Q: The target is a GntR HTH regulatory protein from Eubacteriales.

Target sequence: MQSGEVHLAKYMNIAADIADRIVRGEYQEGQKIFGRSTLAGKYNVSPETIRRALILLQEAGIVQVTPGVGVAVKSLDAAQKYLEDFGQRRVLQGLHEQLYDLVKKRDQLNEEISKLIEELMEHTLQVESRFNKIEEWKVLPESPLVGKYLSQLELCDQSRVLTIQRKDVGEIVNPTSKNVIEGGDIITIFGTLSASCKKGLVRV

Starting binder: MDDFKFHISLNGYEFLKYIRRDKNAKEGKEILKELKKSTDASEIIRLLNELRRLFRGNPKAQRFVKFFFFIFFIYAR

Computed backbone of the complex, before any changes:
Amino acid sequence: MQSGEVHLAKYMNIAADIADRIVRGEYQEGQKIFGRSTLAGKYNVSPETIRRALILLQEAGIVQVTPGVGVAVKSLDAAQKYLEDFGQRRVLQGLHEQLYDLVKKRDQLNEEISKLIEELMEHTLQVESRFNKIEEWKVLPESPLVGKYLSQLELCDQSRVLTIQRKDVGEIVNPTSKNVIEGGDIITIFGTLSASCKKGLVRV
Amino acid sequence: MDDFKFHISLNGYEFLKYIRRDKNAKEGKEILKELKKSTDASEIIRLLNELRRLFRGNPKAQRFVKFFFFIFFIYAR
């Protein structure tokens, strides 16, 4: 299927080729054509494959197969209609096969993307161990941090204050270095605090 | 910001798969939709913190939230 070729059973393709030769005038109505053994040699297939192809052509009214006598052309109009139907079936088969292949490729790509995302997240969080915590801390009134600006807070390298929850004010999101810490605040920190900063803080 | 949005879309898809059966999956999906639209740093931090709180009992979801914060600070700040 990767070559873009329509994959049909060999006997169907042989039946279509014989019908095509009839339509192109290689044989006329009533004319005898090849016997089974001759056709098997011509198409380089087993006699059984030819038998199945001839059954299709006979069922479609294109040829008459008479045991011991041979195969005769019965109707050119039937051969023409058979080829039109075969062409339509071939197009539909090809589209279904293309769709199936694309869905398989999509599923394979999705699996690869999922694996890479997991590896990226795993390695990122391991390498950046300082960012493996998001914790909420309550500032006690006795904390040495009370009354200080966020710029004066000693956080571990690359740690961030995400929010300050203050009673009666609500949540201060993405606070600036100019924000002042008050007793009773609940601060959310991405990363770790230094030991000196933890004095007067209680983990929530 | 374009790199942050790309990573949120891609990793958000995986996040939704992990929380599919969580009781808060619907709310989490809505927060992620708002996160994809946001261009304001404070709004992004608020939304990510909402995800963190919403999924506090879900360790796999917490790993995604931490990762989302990390990529925000790398690509959007």

A: Every structure and binding outcome here is predicted rather than measured.

Q: What happens with histidine in place of the binder's Tyr18, isoleucine in place of Phe70 and glutamine in place of Phe73?

A: Predicted affinity holds steady, and the working design stays. Residue 18 only grazes target Glu118 either way. Ile70 keeps target Glu128 but trades Thr124 and Phe131 for Leu125. Gln73 gives up packing on target Arg160, Leu162 and Phe190 for a hydrogen bond to Arg160, which may compensate.

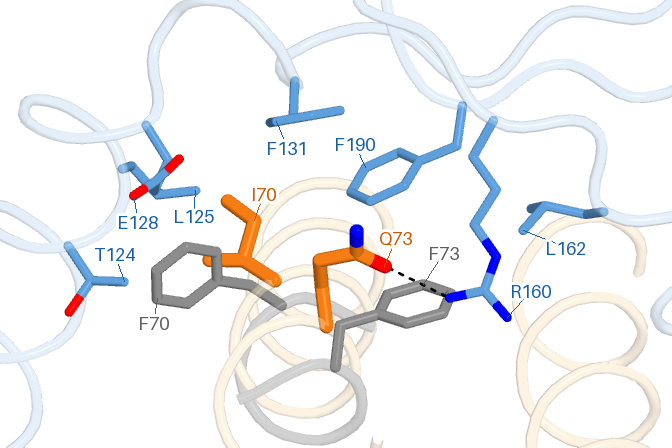
Isoleucine at 70 and glutamine at 73 near target Glu128 and Arg160, with old side chains gray, new ones orange and target residues blue. Each close-up shows one of several predicted models, with close polar atoms joined by dashes; some don't hold up in repeat predictions, and the text doesn't count them.

Q: And lysine in place of Arg53, with tryptophan in place of Phe64?

A: The modelled interface improves, and both enter the working design. Lys53 keeps the salt bridge to target Glu171 but loses that to Glu136. Trp64 extends the packing from target Met121 to Ile117. Its larger ring plausibly covers more of this hydrophobic helix face, though neither substitution appears alone.

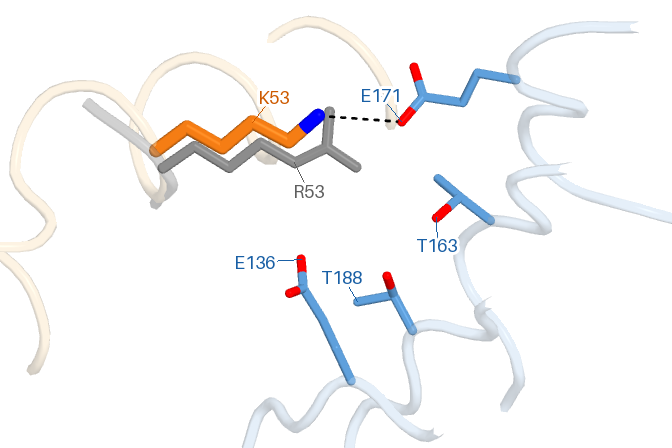
Lysine in place of Arg53, near target Glu136 and Glu171.

Q: Lysine in place of Glu27?

A: This is predicted to be harmless but is not kept. Neither side chain, on the binder's second helix, makes lasting contact with the target.

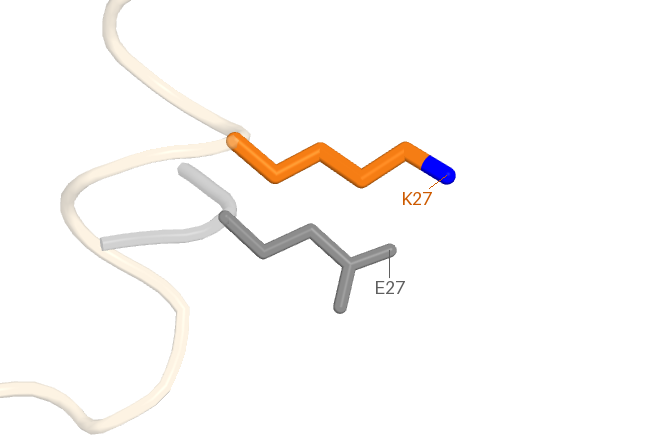
Lysine in place of Glu27, with no target residue nearby.

Q: What about aspartate in place of Arg52?

A: Predicted affinity decreases, so Arg52 stays. From the third helix, arginine packs on target Ile134 and forms a salt bridge with Glu136. Aspartate hardly reaches Ile134 and loses the bridge, probably being too short and wrongly charged for this strand.

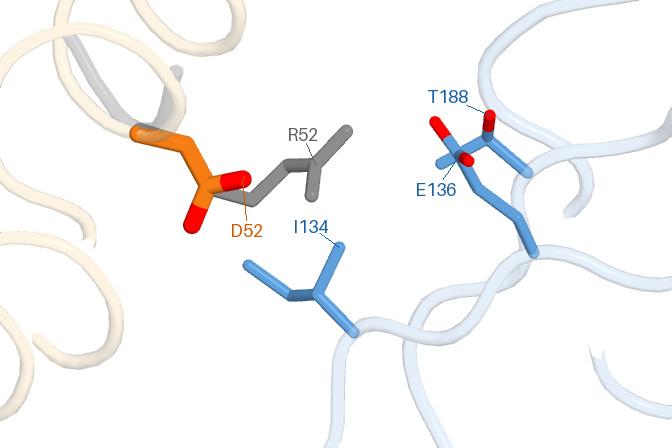
Aspartate in place of Arg52, near target Ile134 and Glu136.

Q: Valine in place of Arg56, lysine in place of Phe69 and valine in place of Phe73?

A: Together they are expected to reduce affinity sharply and are dropped. No reliable bound arrangement emerges. Arg56 normally pairs with target Glu136, Phe69 rests on Ile134, Leu162 and Phe190, and Phe73 on Arg160 and Phe190. A charge on Phe69's hydrophobic patch could be costly, but the effects cannot be separated.

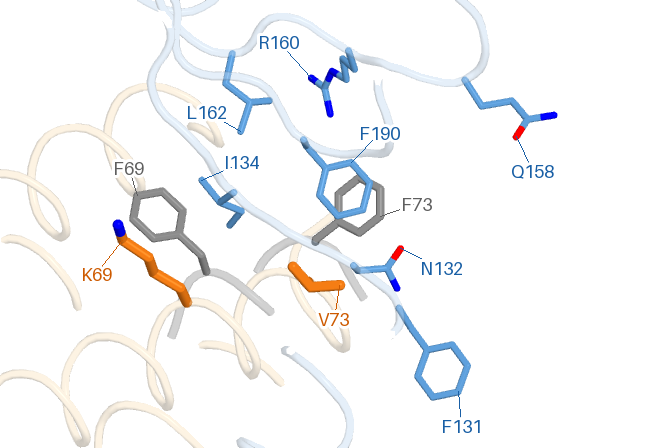
Lysine at 69 and valine at 73, near target Ile134, Leu162 and Phe190.

Q: Threonine in place of Ile45?

A: It is expected to hurt, so Ile45 remains. Both pack on target Leu162, Val173 and Asn174. With the partners unchanged, the likely cause is that smaller, more polar threonine suits this largely nonpolar surface less well.

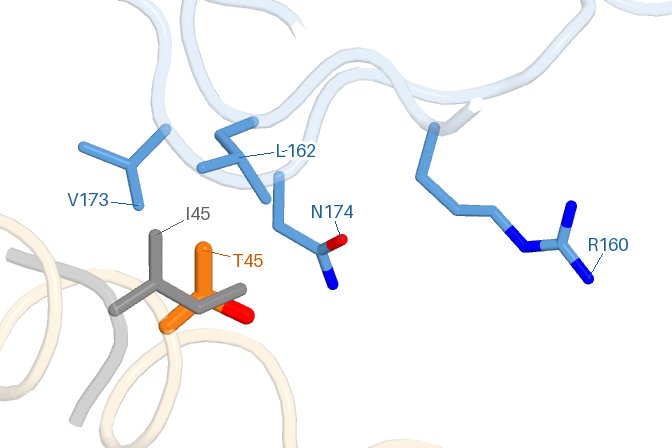
Threonine in place of Ile45, near target Leu162, Val173 and Asn174.

Q: How about asparagine in place of Phe67 and glutamine in place of Phe73?

A: The modelled interface deteriorates badly, and neither is kept. The binder has no dependable placement without Phe67's ring on target Met121 and Thr124 and Phe73's on Arg160 and Phe190. Gln73 is tolerated in the first mutant, which casts suspicion on Asn67, although the surrounding sequence differs.

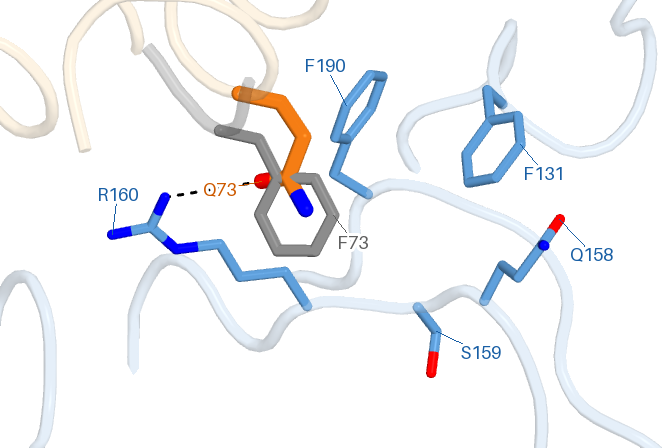
Glutamine in place of Phe73, near target Arg160 and Phe190.

Q: Arginine in place of Phe70?

A: Predicted affinity barely moves, so Phe70 stays. The ring lies on target Thr124, Glu128 and Phe131. Arginine packs on Phe131 and Phe190 and hydrogen bonds to Asn132 and the backbone of Thr124 and Val127. Losses elsewhere, including binder Lys66's bond to the Asn132 backbone, may cancel these gains.

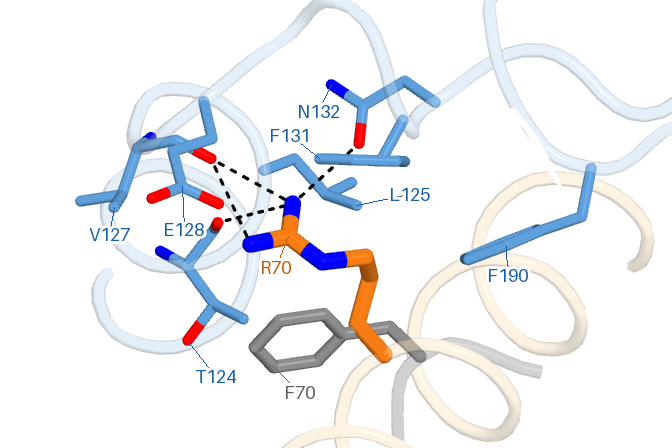
Arginine in place of Phe70, near target Thr124, Val127, Phe131 and Asn132.

Q: Tyrosine in place of Phe67?

A: This is predicted to be helpful and joins the working design. Tyrosine preserves the fourth helix's aromatic packing on target Met121 and Thr124. Its hydroxyl shows no new bond, so the contacts leave the gain unexplained.

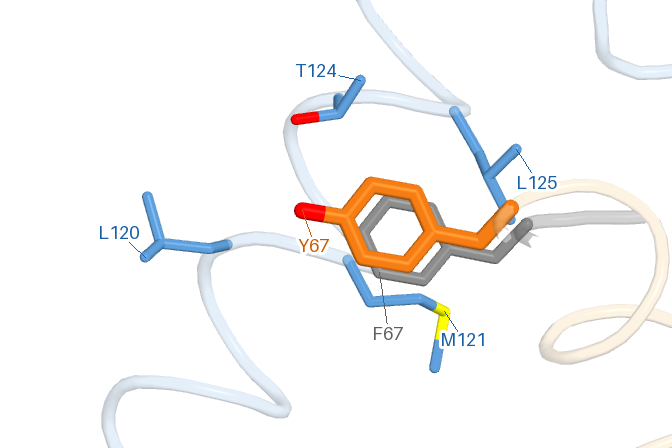
Tyrosine in place of Phe67, near target Met121 and Thr124.

Q: Arginine in place of Lys66, plus tyrosine in place of Phe70?

A: The pair is expected to enhance affinity and is carried forward. Arg66 retains lysine's packing on target Asn132 and Ile134 and its bond to the Asn132 backbone, adding further hydrogen bonding to Asn132 and packing on Lys133. Tyr70 keeps target Thr124, Glu128 and Phe131. Arginine's broad, donor-rich tip may suit this loop, but the credit belongs to the pair.

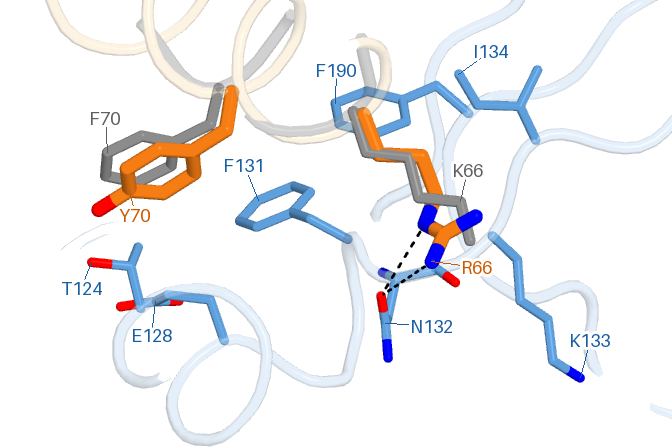
Arginine at 66 and tyrosine at 70, near target Phe131, Asn132 and Lys133.

Q: Isoleucine in place of Leu10 and leucine in place of Phe72?

A: The modelled interface is about as good, and neither is adopted. Ile10 only brushes target Ile117, where leucine packs, while binder Tyr67 picks up target Leu125. Residue 72 has no persistent target contact in either form.

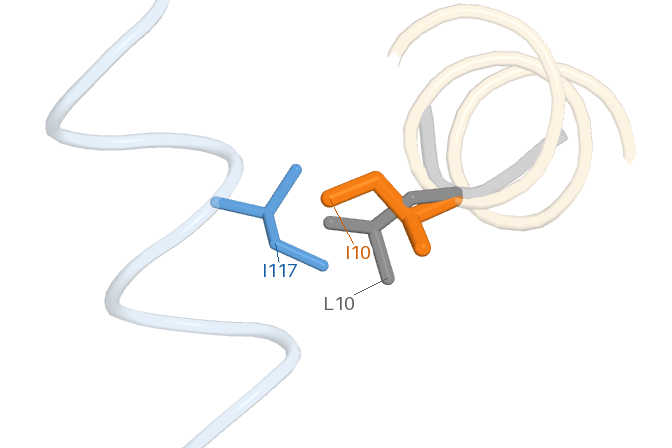
Isoleucine in place of Leu10, near target Ile117.

Q: Alanine in place of Arg46, with methionine in place of Tyr70?

A: They are predicted to be harmful and are left out. Ala46 still packs on target Val173, and Met70 adds target Leu125 and Phe190 to tyrosine's partners. These contacts do not explain the decline: touching more residues need not mean fitting better.

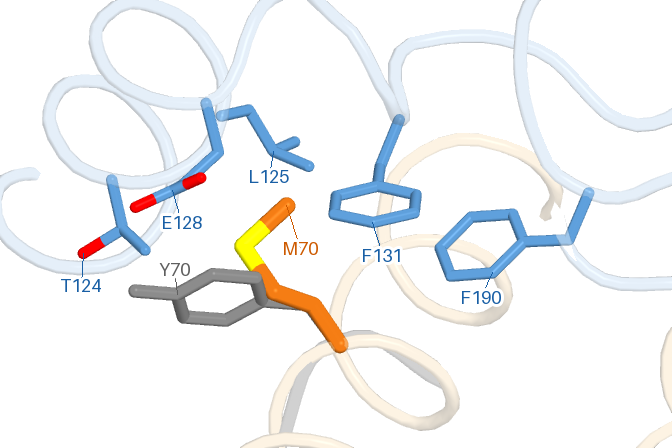
Methionine in place of Tyr70, near target Leu125, Phe131 and Phe190.

Q: Lysine in place of Arg52?

A: Predicted affinity decreases steeply, so arginine stays. Lysine still packs on target Ile134, but both residue 52 and binder Arg56 lose their salt bridges to target Glu136. Positive charge alone seems insufficient; arginine's reach and forked tip probably matter.

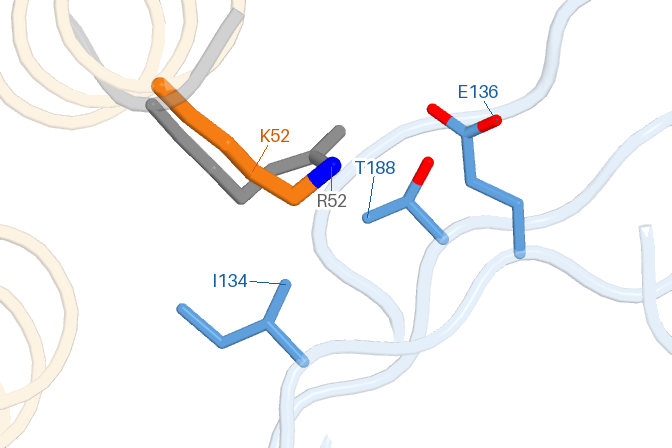
Lysine in place of Arg52, near target Ile134 and Glu136.

Q: Valine in place of Ile19?

A: No real change in affinity is expected, and the working design stands. This first-helix position has no steady hold on the target with either side chain.

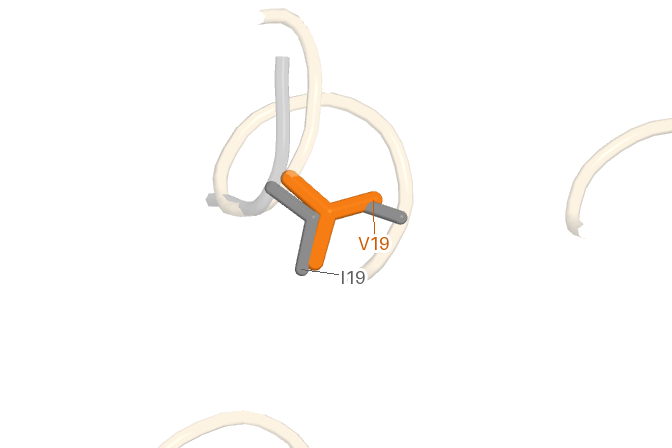
Valine in place of Ile19, with no target residue nearby.

Q: Threonine in place of Asn49?

A: The modelled interface deteriorates, so it is discarded. Asparagine skims target Thr163, Glu171 and Thr188, whereas threonine packs on Thr163. However, binder Arg66 loses its backbone bond to target Asn132 and its packing on Asn132 and Lys133. That may outweigh the gains, which include new contacts for binder Tyr70.

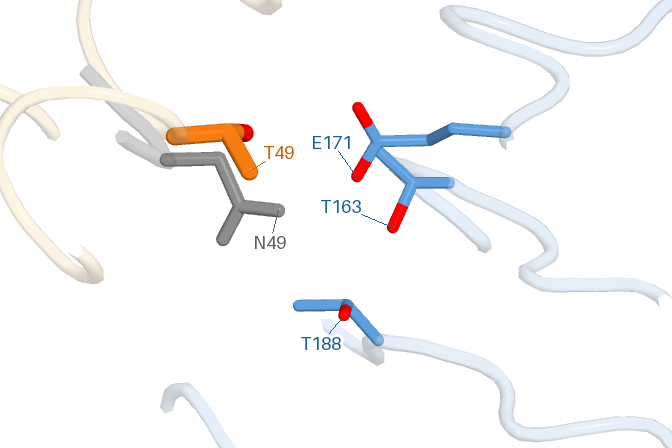
Threonine in place of Asn49, near target Thr163, Glu171 and Thr188.

Q: Glutamine in place of Tyr70 and tyrosine in place of Phe73?

A: These are expected to reduce affinity, and neither is retained. Gln70 keeps target Thr124 and gains Phe190 but loses Glu128 and Phe131. Tyr73 preserves packing on target Arg160, Leu162 and Phe190. Lost coverage at 70 is a possible cause, though the added hydroxyl at 73 could also contribute.

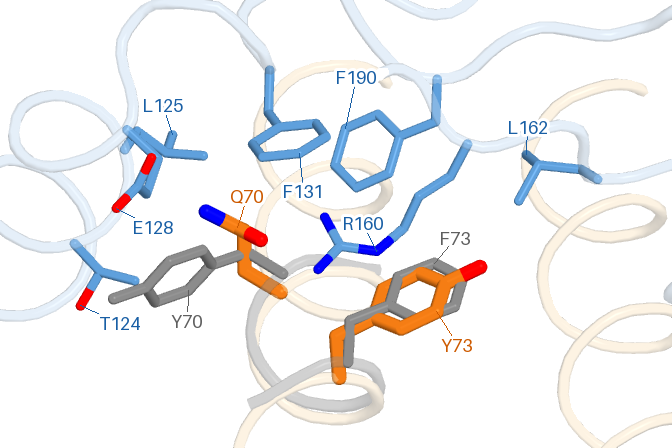
Glutamine at 70 and tyrosine at 73, near target Glu128, Phe131 and Phe190.

Q: Alanine in place of Gly28, leucine in place of Asn49 and leucine in place of Phe72?

A: Predicted affinity increases, and all three enter the working design. Residues 28 and 72 still lack steady target contacts, and Leu49 only grazes target Leu162 and Thr163. Binder Arg52 gains a hydrogen bond to the target's Ile134 backbone and Arg63 packs on target Glu122, while Lys53 and Arg56 lose their salt bridges. Alanine and leucine favor helices, so the benefit may be indirect.

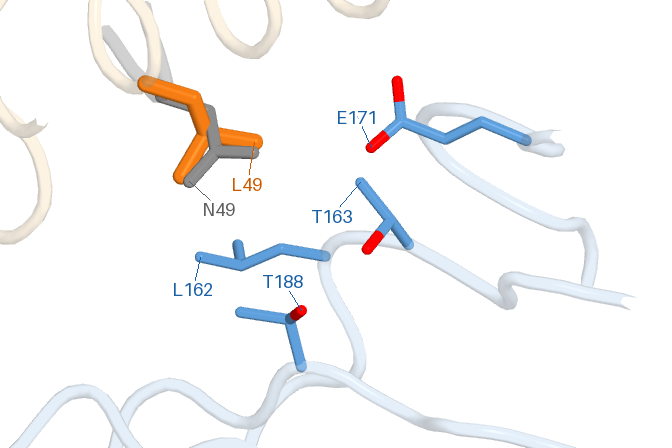
Leucine in place of Asn49, near target Leu162 and Thr163.

Q: Proline in place of Leu10, tyrosine in place of Arg52 and tyrosine in place of Trp64?

A: This mutant is expected to hurt greatly and is set aside. Pro10 nearly loses target Ile117 and may distort the first helix. Tyr52 packs on target Ile134 without arginine's backbone bond or Glu136 salt bridge. Tyr64 keeps target Met121 but loses Glu118. Any could contribute, and the result fits the other replacements of Arg52.

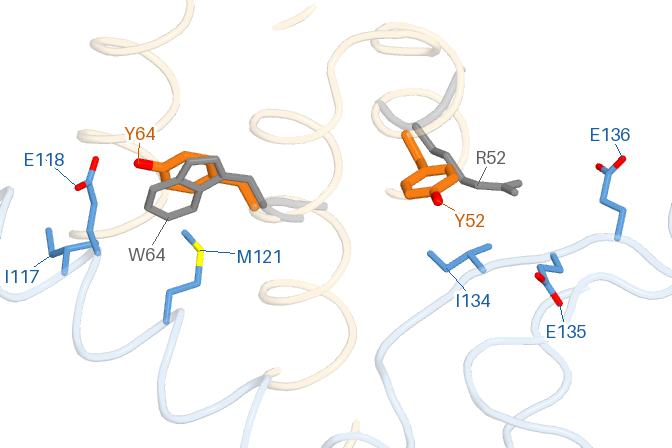
Tyrosines at 52 and 64, near target Glu118, Met121, Ile134 and Glu136.

Q: Which design is best overall?

A: The working design carrying Ala28, Leu49, Lys53, Trp64, Arg66, Tyr67, Tyr70 and Leu72. Its predicted affinity is far above the starting binder's, and its interface is modelled with confidence.

Final sequence: MDDFKFHISLNGYEFLKYIRRDKNAKEAKEILKELKKSTDASEIIRLLLELRKLFRGNPKAQRWVRYFFYILFIYAR

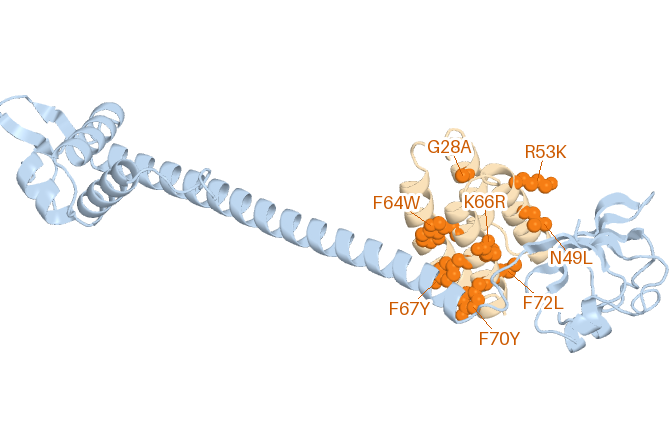
The final complex, with the target pale blue, the binder pale orange and substituted side chains as orange spheres.

Q: What does this target want from a binder?

A: The predictions favor an aromatic face on the binder's fourth helix: Trp64 and Tyr67 over target Met121, Tyr70 against Phe131, and Phe69 and Phe73 on Leu162 and Phe190. Positions 70 and 73 show some tolerance for other side chains. On the third helix, they favor hydrophobic Ile45 against target Leu162 and Val173, and specifically arginine at 52 for Ile134 and Glu136. Binder Arg66 engages the target's Asn132 loop, while Leu10, Glu14 and Lys17 meet the target helix around Ser114 and Ile117.

They argue against replacing Arg52, even with lysine, against threonine at 45 or 49, and against stripping several rings from the fourth helix when Phe69 or the ring at 67 is among them.